# Tuning a nanobody against a YolD-like protein

A surface that mixes charged and oily side chains poses an awkward problem: a binder has to cover the nonpolar parts without stranding a charge away from water. The site on this YolD-like family protein from Lysinibacillus was such a surface, with a glutamate-rich helical stretch beside exposed methionine, phenylalanine and leucine. The binder was a 123-residue nanobody. Every structure here was predicted, and each verdict on binding came from a computed assessment of the interface, not from measurement.

Target sequence: MFLFKGEMNGTMAMLQLKKVHLERDEFELEEIAYALSEAKEEGKIKVFIVHQQQEPLTGMVMKMDANTKLIHIQNEAGDVYKVHFLDILEVLSAE

Starting nanobody: QVQLVETGGGLVQAGGSLRLSCVASGGLDGAISMGWFRQAPGKERDFVAGIILIIDLKYYQDSVKGRFTISRDNAKNTVYLQMNSLKPEDTAVYYCKAYRPLEGGRGGLEAVWGRGTLVTVSS

Predicted complex (target, then binder):
Amino acid sequence: MFLFKGEMNGTMAMLQLKKVHLERDEFELEEIAYALSEAKEEGKIKVFIVHQQQEPLTGMVMKMDANTKLIHIQNEAGDVYKVHFLDILEVLSAE
Amino acid sequence: QVQLVETGGGLVQAGGSLRLSCVASGGLDGAISMGWFRQAPGKERDFVAGIILIIDLKYYQDSVKGRFTISRDNAKNTVYLQMNSLKPEDTAVYYCKAYRPLEGGRGGLEAVWGRGTLVTVSS
């Protein structure tokens, strides 16, 4: 398992200022939660649009950590990215 | 199937507190979120507070932040709404909601609602 310390790709902003999570209504939060749960249960590779990230993240959901609110996503190379739930804007099919 | 039963409503003076409970028969497994909504006379049903269950993320409508707290007890399949510093404008029927995947379908989500519990805040 490969883990990133803190939030990946927010490092530039995080080193200077604490990252501000995008606020969304309950429906948007529920849709993302469902998509993540489905992706994890089915073991499918997904494309994640992440707030303030230049490029989408492609990988499988490995863990959803309720204590940290971090979603652990492993890419094809085996790297593990820890992304805050509130920073995941969309969960898309990899095809 | 999940069935939701709310309790804890009643009459309270402004500045007082109430705790609402929502017991989910059939358990909370499989649900995406649980939450509280309220409907005042002549108004639409409005969101109050919610929890994304798998990530334990709690979120609130701005008008109740700092006064209301949502929580859960998984062993009792219960979600709570602690309401402090109550105001007359908090008067409403409060509904518990569970949001869960459709059974046996291609996916999608359904909302399951409780019957509601009346909260009256007098001045």

Numbering runs sequentially along each chain, without an antibody scheme, and all substitutions were in the nanobody. In the starting model, CDR1 and CDR3 met the helical face around target E30 and Y34, CDR2 reached across to target M64, K69, F85 and L86, and framework F47 rested on target E26. Each mutant was built on, and compared with, the best design so far, called the template.

## 1. Positions 55 and 59

The first mutant changed I to F at position 55 and Y to F at position 59, both in CDR2. I55 had packed against target M64, D65, K69 and F85, with a backbone hydrogen bond to K69, while Y59 lay on target E26 and L29.

The modelled interaction got weaker. F55 exchanged target D65 for I71, F59 lost target E26, and nanobody D56 lost its backbone bond to target K69. The larger ring may have nudged the loop, though the missing hydroxyl at 59 could also have mattered.

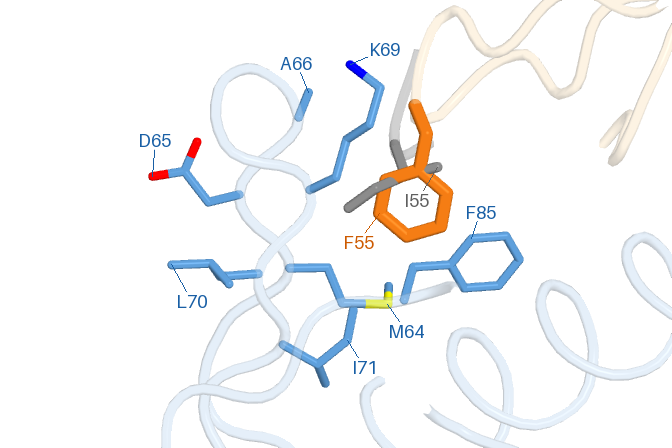
I to F at position 55 near target M64, K69, I71 and F85, with the old side chain in gray, the new one in orange and target residues in blue. Dashes in these pictures mark polar contacts in a single prediction; only those that persist from model to model count as bonds in the text.

## 2. Positions 56, 57 and 99

Next came D to V at position 56, L to Q at position 57 and, in CDR3, Y to H at position 99. D56 had bonded through its backbone to target K69, L57 had covered target F85 and L86, and Y99 had leaned on target E30.

This mutant underperformed in silico. V56 added target A66 and H99 hydrogen-bonded to target E30, but nanobody K97 lost its salt bridge to E30 and I55 its bond to target K69. Q57 kept the leucine's partners, probably a poor setting for a polar amide.

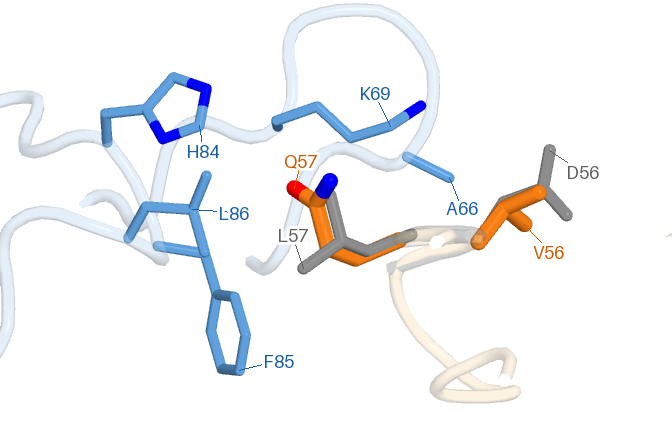
L to Q at position 57 and D to V at position 56, with target A66, K69, F85 and L86.

## 3. Positions 33 and 52

The substitutions were S to R at position 33 in CDR1 and I to T at position 52 in CDR2. S33 had hydrogen-bonded to target E30, and I52 had packed on target L29, E30 and A33.

Together they were predicted to destabilize the complex severely, and the nanobody could not be placed reliably. Arginine may have been too long for the serine's space despite the nearby acids, while threonine offered less nonpolar surface.

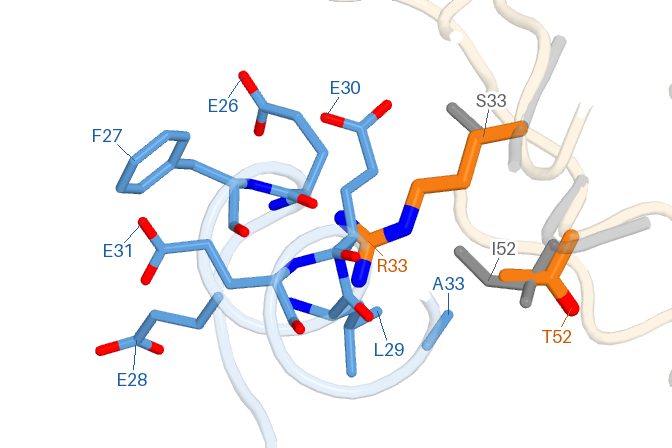
S to R at position 33 and I to T at position 52, overlaid on the template's pose near target L29, E30 and A33.

## 4. Positions 56 and 57

This mutant carried D to N at position 56, whose backbone had held target K69, and L to D at position 57, which had touched target F85 and L86.

The modelled interaction became much weaker, leaving no trustworthy arrangement to inspect. The likelier culprit was D57, since a carboxylate pressed against hydrocarbon gives up water and gets little back.

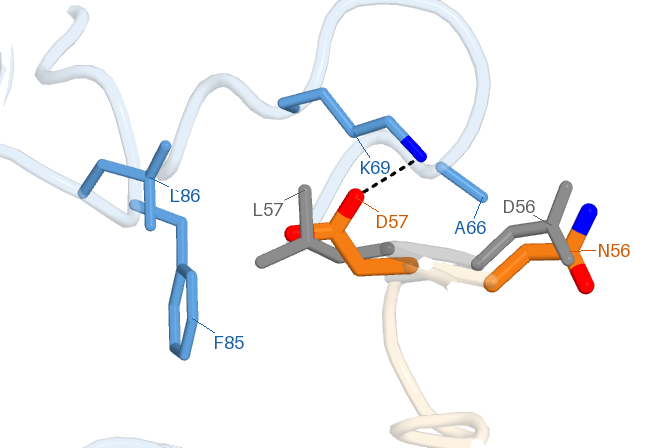
L to D at position 57 and D to N at position 56, with target A66, K69, F85 and L86.

## 5. Positions 54 and 55

Here the changes were I to N at position 54 and I to Y at position 55. Both isoleucines had contacted target M64, and I55 also reached target D65, K69 and F85.

The pair underperformed badly in silico, and its binding mode was uncertain. Adding an amide and a bulky phenol plausibly spoiled a compact hydrophobic contact.

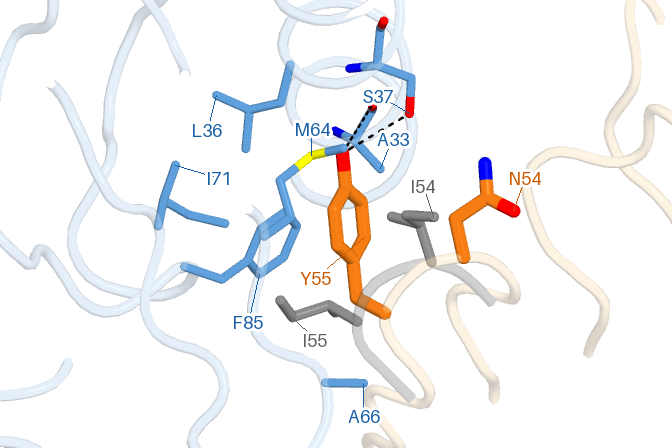
I to Y at position 55 and I to N at position 54, with target M64, A66, I71 and F85.

## 6. Positions 99 and 107

Two CDR3 residues changed, Y to W at position 99 and G to A at position 107. Y99 had packed on target E30, whereas G107 only grazed target Y34.

The substitutions were predicted to destabilize the complex. W99 reached target F27 as well as E30, and A107 made no lasting contact. The contacts did not explain the decline, although losing a glycine might have strained the loop.

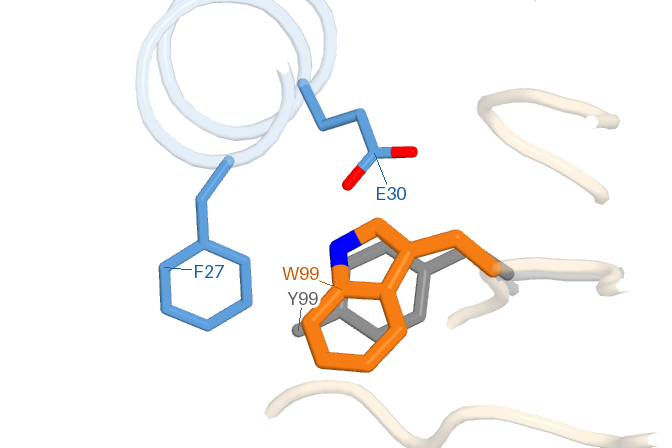
Y to W at position 99, beside target F27 and E30.

## 7. Positions 99 and 104

This mutant introduced Y to R at position 99 and G to R at position 104. The tyrosine had rested on target E30, and the glycine had no regular partner.

The modelled interaction got stronger, and the mutant became the template. R99 packed on target F27 and E30 and formed salt bridges with target E30 and E31. Tryptophan had also reached F27, so charge pairing was the likelier benefit. R104 made no steady contact, but its added positive charge could have helped from a distance.

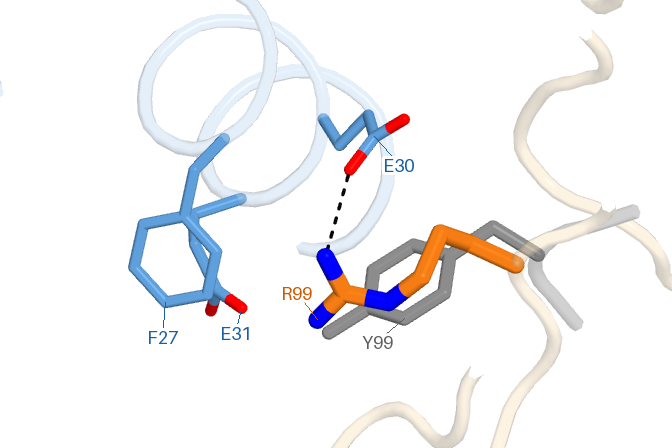
Y to R at position 99, with target F27, E30 and E31.

## 8. Positions 59 and 101

On the new template came Y to N at position 59 and P to R at position 101. Y59 had been touching target L29, and P101, in CDR3, target Y34.

This design outperformed its parent in silico and replaced it as the template. N59 hydrogen-bonded to target E26, while R101 kept target Y34 and added a salt bridge to target E41. Framework F37 lost contact with E26. Either new polar link could have outweighed that loss.

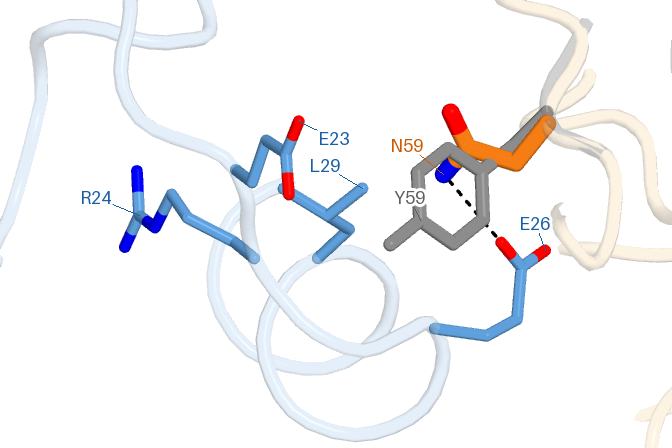
Y to N at position 59, near target E26 and L29.

## 9. Positions 33 and 109

The next pair was S to L at position 33 and L to S at position 109. S33 had supplied a hydrogen bond to target E30, and L109, in CDR3, had packed on target Y34.

A weaker modelled interaction resulted. Both new residues kept their partners, but leucine could not hydrogen-bond to E30 and serine offered the ring little surface. Nanobody N59 also lost its bond to target E26. New links from nanobody K97 to target E30 and from R101 to target S37 apparently did not compensate.

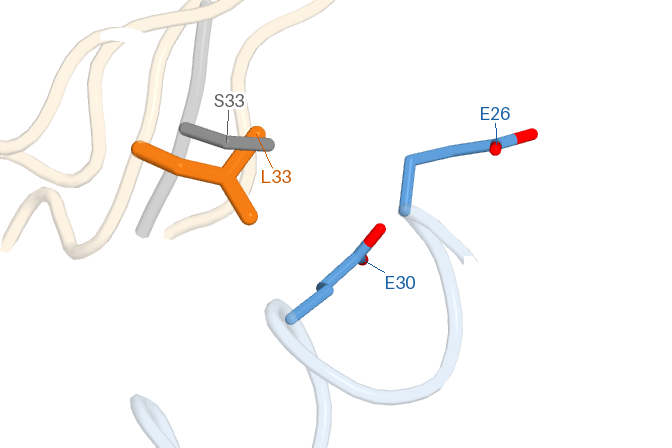
S to L at position 33, next to target E26 and E30.

## 10. Positions 54 and 55

This mutant made the same substitution twice, I to D at positions 54 and 55. In the template, I54 touched target A33 and M64, and I55 touched target M64, A66, K69 and F85.

It was predicted to destabilize the complex drastically, and no dependable pose emerged. Two adjacent carboxylates would be costly to bury on this largely nonpolar patch, even with target K69 nearby.

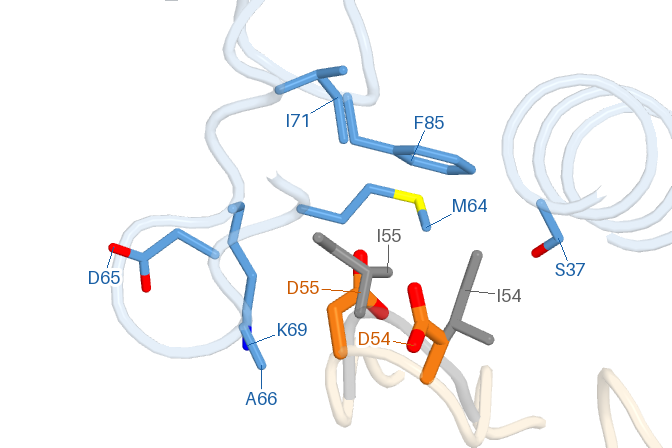
I to D at positions 54 and 55, superimposed on the template's pose near target M64, K69 and F85.

## 11. Positions 56 and 109

The substitutions were D to Q at position 56 and L to K at position 109. D56 had made its backbone bond to target K69, and L109 had lain against target Y34.

The mutant underperformed the template in silico. Q56 preserved the bond and added target A66, and nanobody K97 paired with target E30, but K109 let go of Y34. Lost packing was a plausible cause, as was removing an acid near the target's lysine.

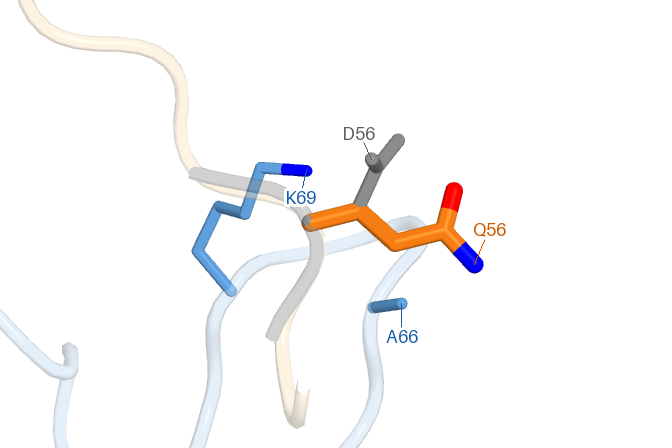
D to Q at position 56, with target A66 and K69.

## 12. Positions 32, 54 and 55

Three isoleucines changed: I to M at position 32, I to F at position 54 and I to E at position 55. I32, in CDR1, had packed on target E30 and Y34, and the other two on the patch around target M64.

The modelled interaction weakened sharply, with no credible placement of the nanobody. A charge at 55 was the natural suspect, though the other two substitutions could have contributed.

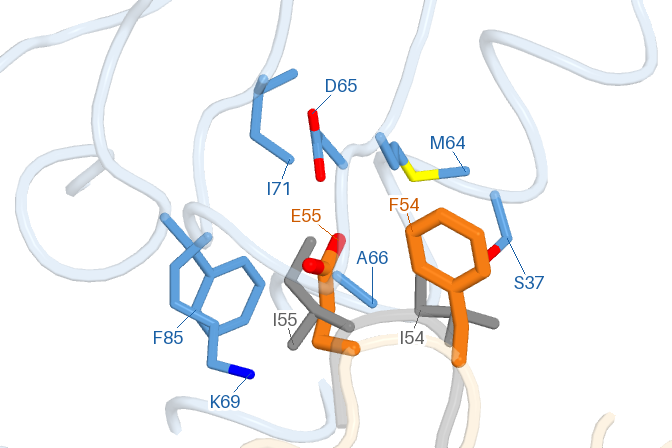
I to E at position 55 and I to F at position 54, laid onto the template's pose near target M64, K69 and F85.

## 13. Positions 32 and 57

This mutant combined I to K at position 32 with L to I at position 57. The old residues had touched target E30 and Y34, and target F85 and L86, respectively.

It fell far short of the template in silico. K32 formed a salt bridge with target E41 but abandoned its former packing, and I57 traded target L86 for K69. Nanobody D56 gained a salt bridge to K69, while N59 lost its bond to target E26. The new ion pairs seemed a poor exchange for nonpolar contact.

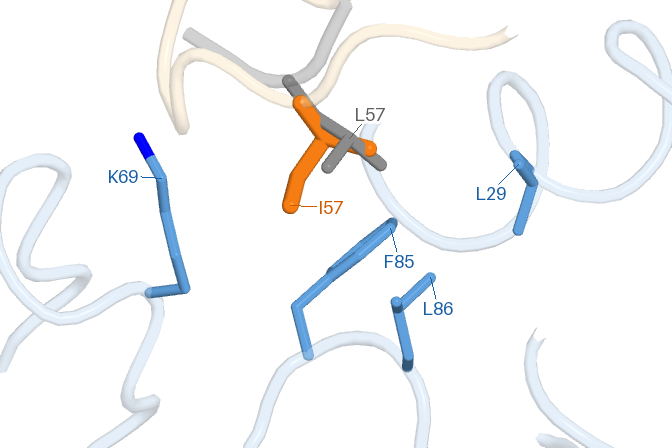
L to I at position 57, with target K69, F85 and L86.

## 14. Positions 55 and 107

Next were I to K at position 55 and G to I at position 107. I55 had sat among target M64, A66, K69 and F85, and G107 had just brushed target Y34.

The prediction was a greatly destabilized complex, without a well-defined pose. Lysine would bring a charge onto the hydrophobic patch and beside the target's own K69, and isoleucine may have restricted CDR3.

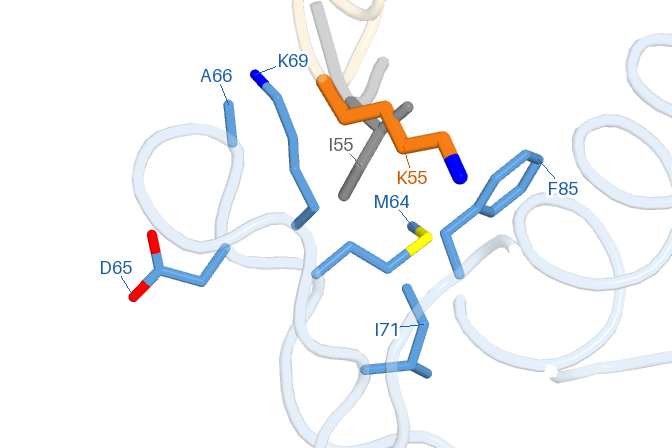
I to K at position 55, placed on the template's pose among target M64, A66, K69 and F85.

## 15. Positions 32, 55 and 57

The changes were I to F at position 32, I to L at position 55 and L to F at position 57. I32 had contacted target E30 and Y34, I55 the patch around target M64, and L57 target F85 and L86.

The trio was predicted to stabilize the complex and was carried forward as the template. F32 spread over target A33, Y34 and S37. L55 kept target M64, F85 and the backbone bond to K69, while F57 added K69 to the leucine's partners. Nanobody I52 gained target A33 and F85. Better hydrophobic fit probably outweighed the lost links from N59 to target E26 and R101 to target E41, though no single substitution could be credited.

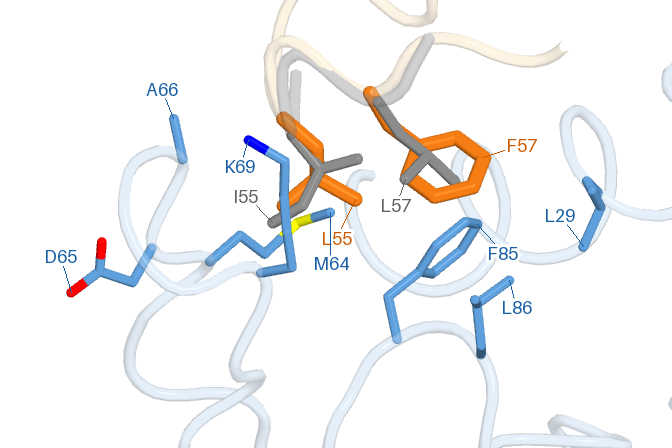
I to L at position 55 and L to F at position 57, with target M64, K69, F85 and L86.

## 16. Positions 33, 55 and 59

This mutant carried S to N at position 33, L to D at position 55 and N to S at position 59. S33 had hydrogen-bonded to target E30, L55 had packed on target M64 and F85, and N59 now scarcely met target E26 and L29.

The modelled interaction got far weaker, and the pose was unresolved. That matched every earlier mutant with a charge at 55, although disturbing the bond to E30 may have added to the cost.

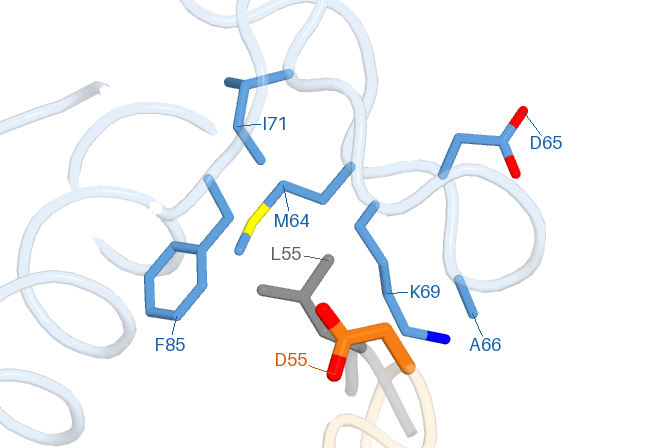
L to D at position 55, overlaid on the template's pose near target M64, K69 and F85.

## 17. Positions 55, 59 and 108

The substitutions were L to F at position 55, N to I at position 59 and G to N at position 108. L55 had covered target M64 and F85, N59 had been marginal, and G108, in CDR3, had made a backbone hydrogen bond to target Y34.

This design underperformed by a wide margin in silico. F55 added target A33 and I71, I59 packed on target E26 and L29, and nanobody R101 regained target E41. However, N108 lost the bond to Y34, and nanobody F32 and I52 lost target S37 and L29, respectively. Crowding at 55 or a reshaped CDR3 could have been responsible.

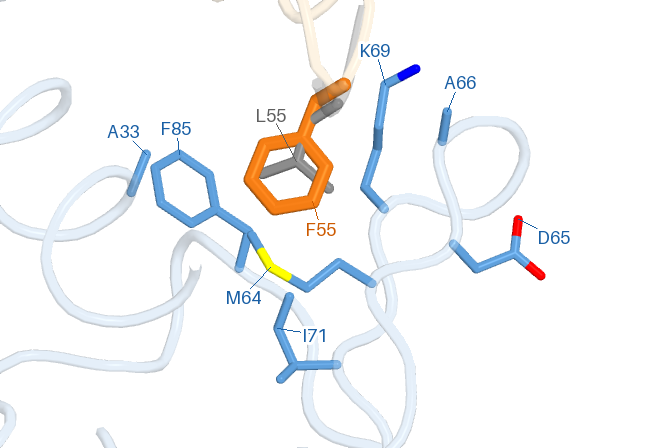
L to F at position 55, with target A33, M64, I71 and F85.

## What this target wants from a binder

The best design was mutant 15, which far outperformed the starting nanobody in silico and had a confidently predicted interface. It differed from the start at F32, L55, F57, N59, R99, R101 and R104.

Final nanobody: QVQLVETGGGLVQAGGSLRLSCVASGGLDGAFSMGWFRQAPGKERDFVAGIILILDFKNYQDSVKGRFTISRDNAKNTVYLQMNSLKPEDTAVYYCKARRRLERGRGGLEAVWGRGTLVTVSS

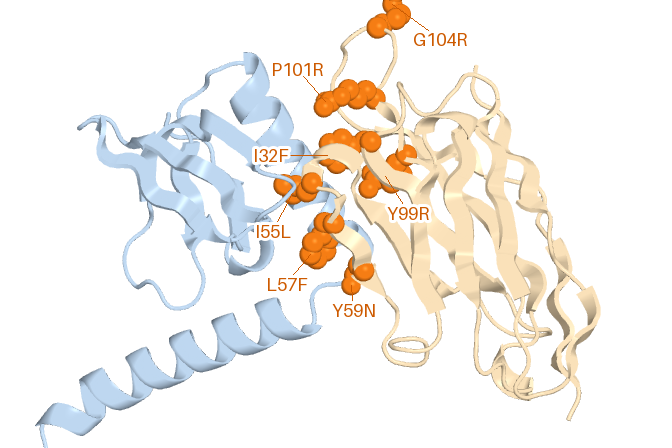
The final complex, with the target in pale blue, the nanobody in pale orange and side chains that differ from the start as orange spheres.

On the acidic helical face, the predictions favored long, positive side chains in CDR3. In the final model, R99 paired with target E30 and E31, while R101 packed on target Y34, hydrogen-bonded to S37 and paired with E38. They also favored a small hydrogen-bond donor at 33 for target E30, and F32, L109 and the backbone of G108 around target Y34.

Around target M64, F85 and L86, they favored nonpolar CDR2 residues: isoleucine at 52 and 54, leucine or isoleucine at 55 and phenylalanine at 57, with the backbone of 55 and 56 bonded to target K69. N59 and R104 made little or no contact in the end, so their value was uncertain.

The predictions argued against charged or aromatic residues at 55, polar residues at 54 or 57, trading packing at 32 or 109 for lysine, and replacing the glycines at 107 and 108. Since every mutant combined substitutions, these preferences were inferred from patterns and never isolated at a single position.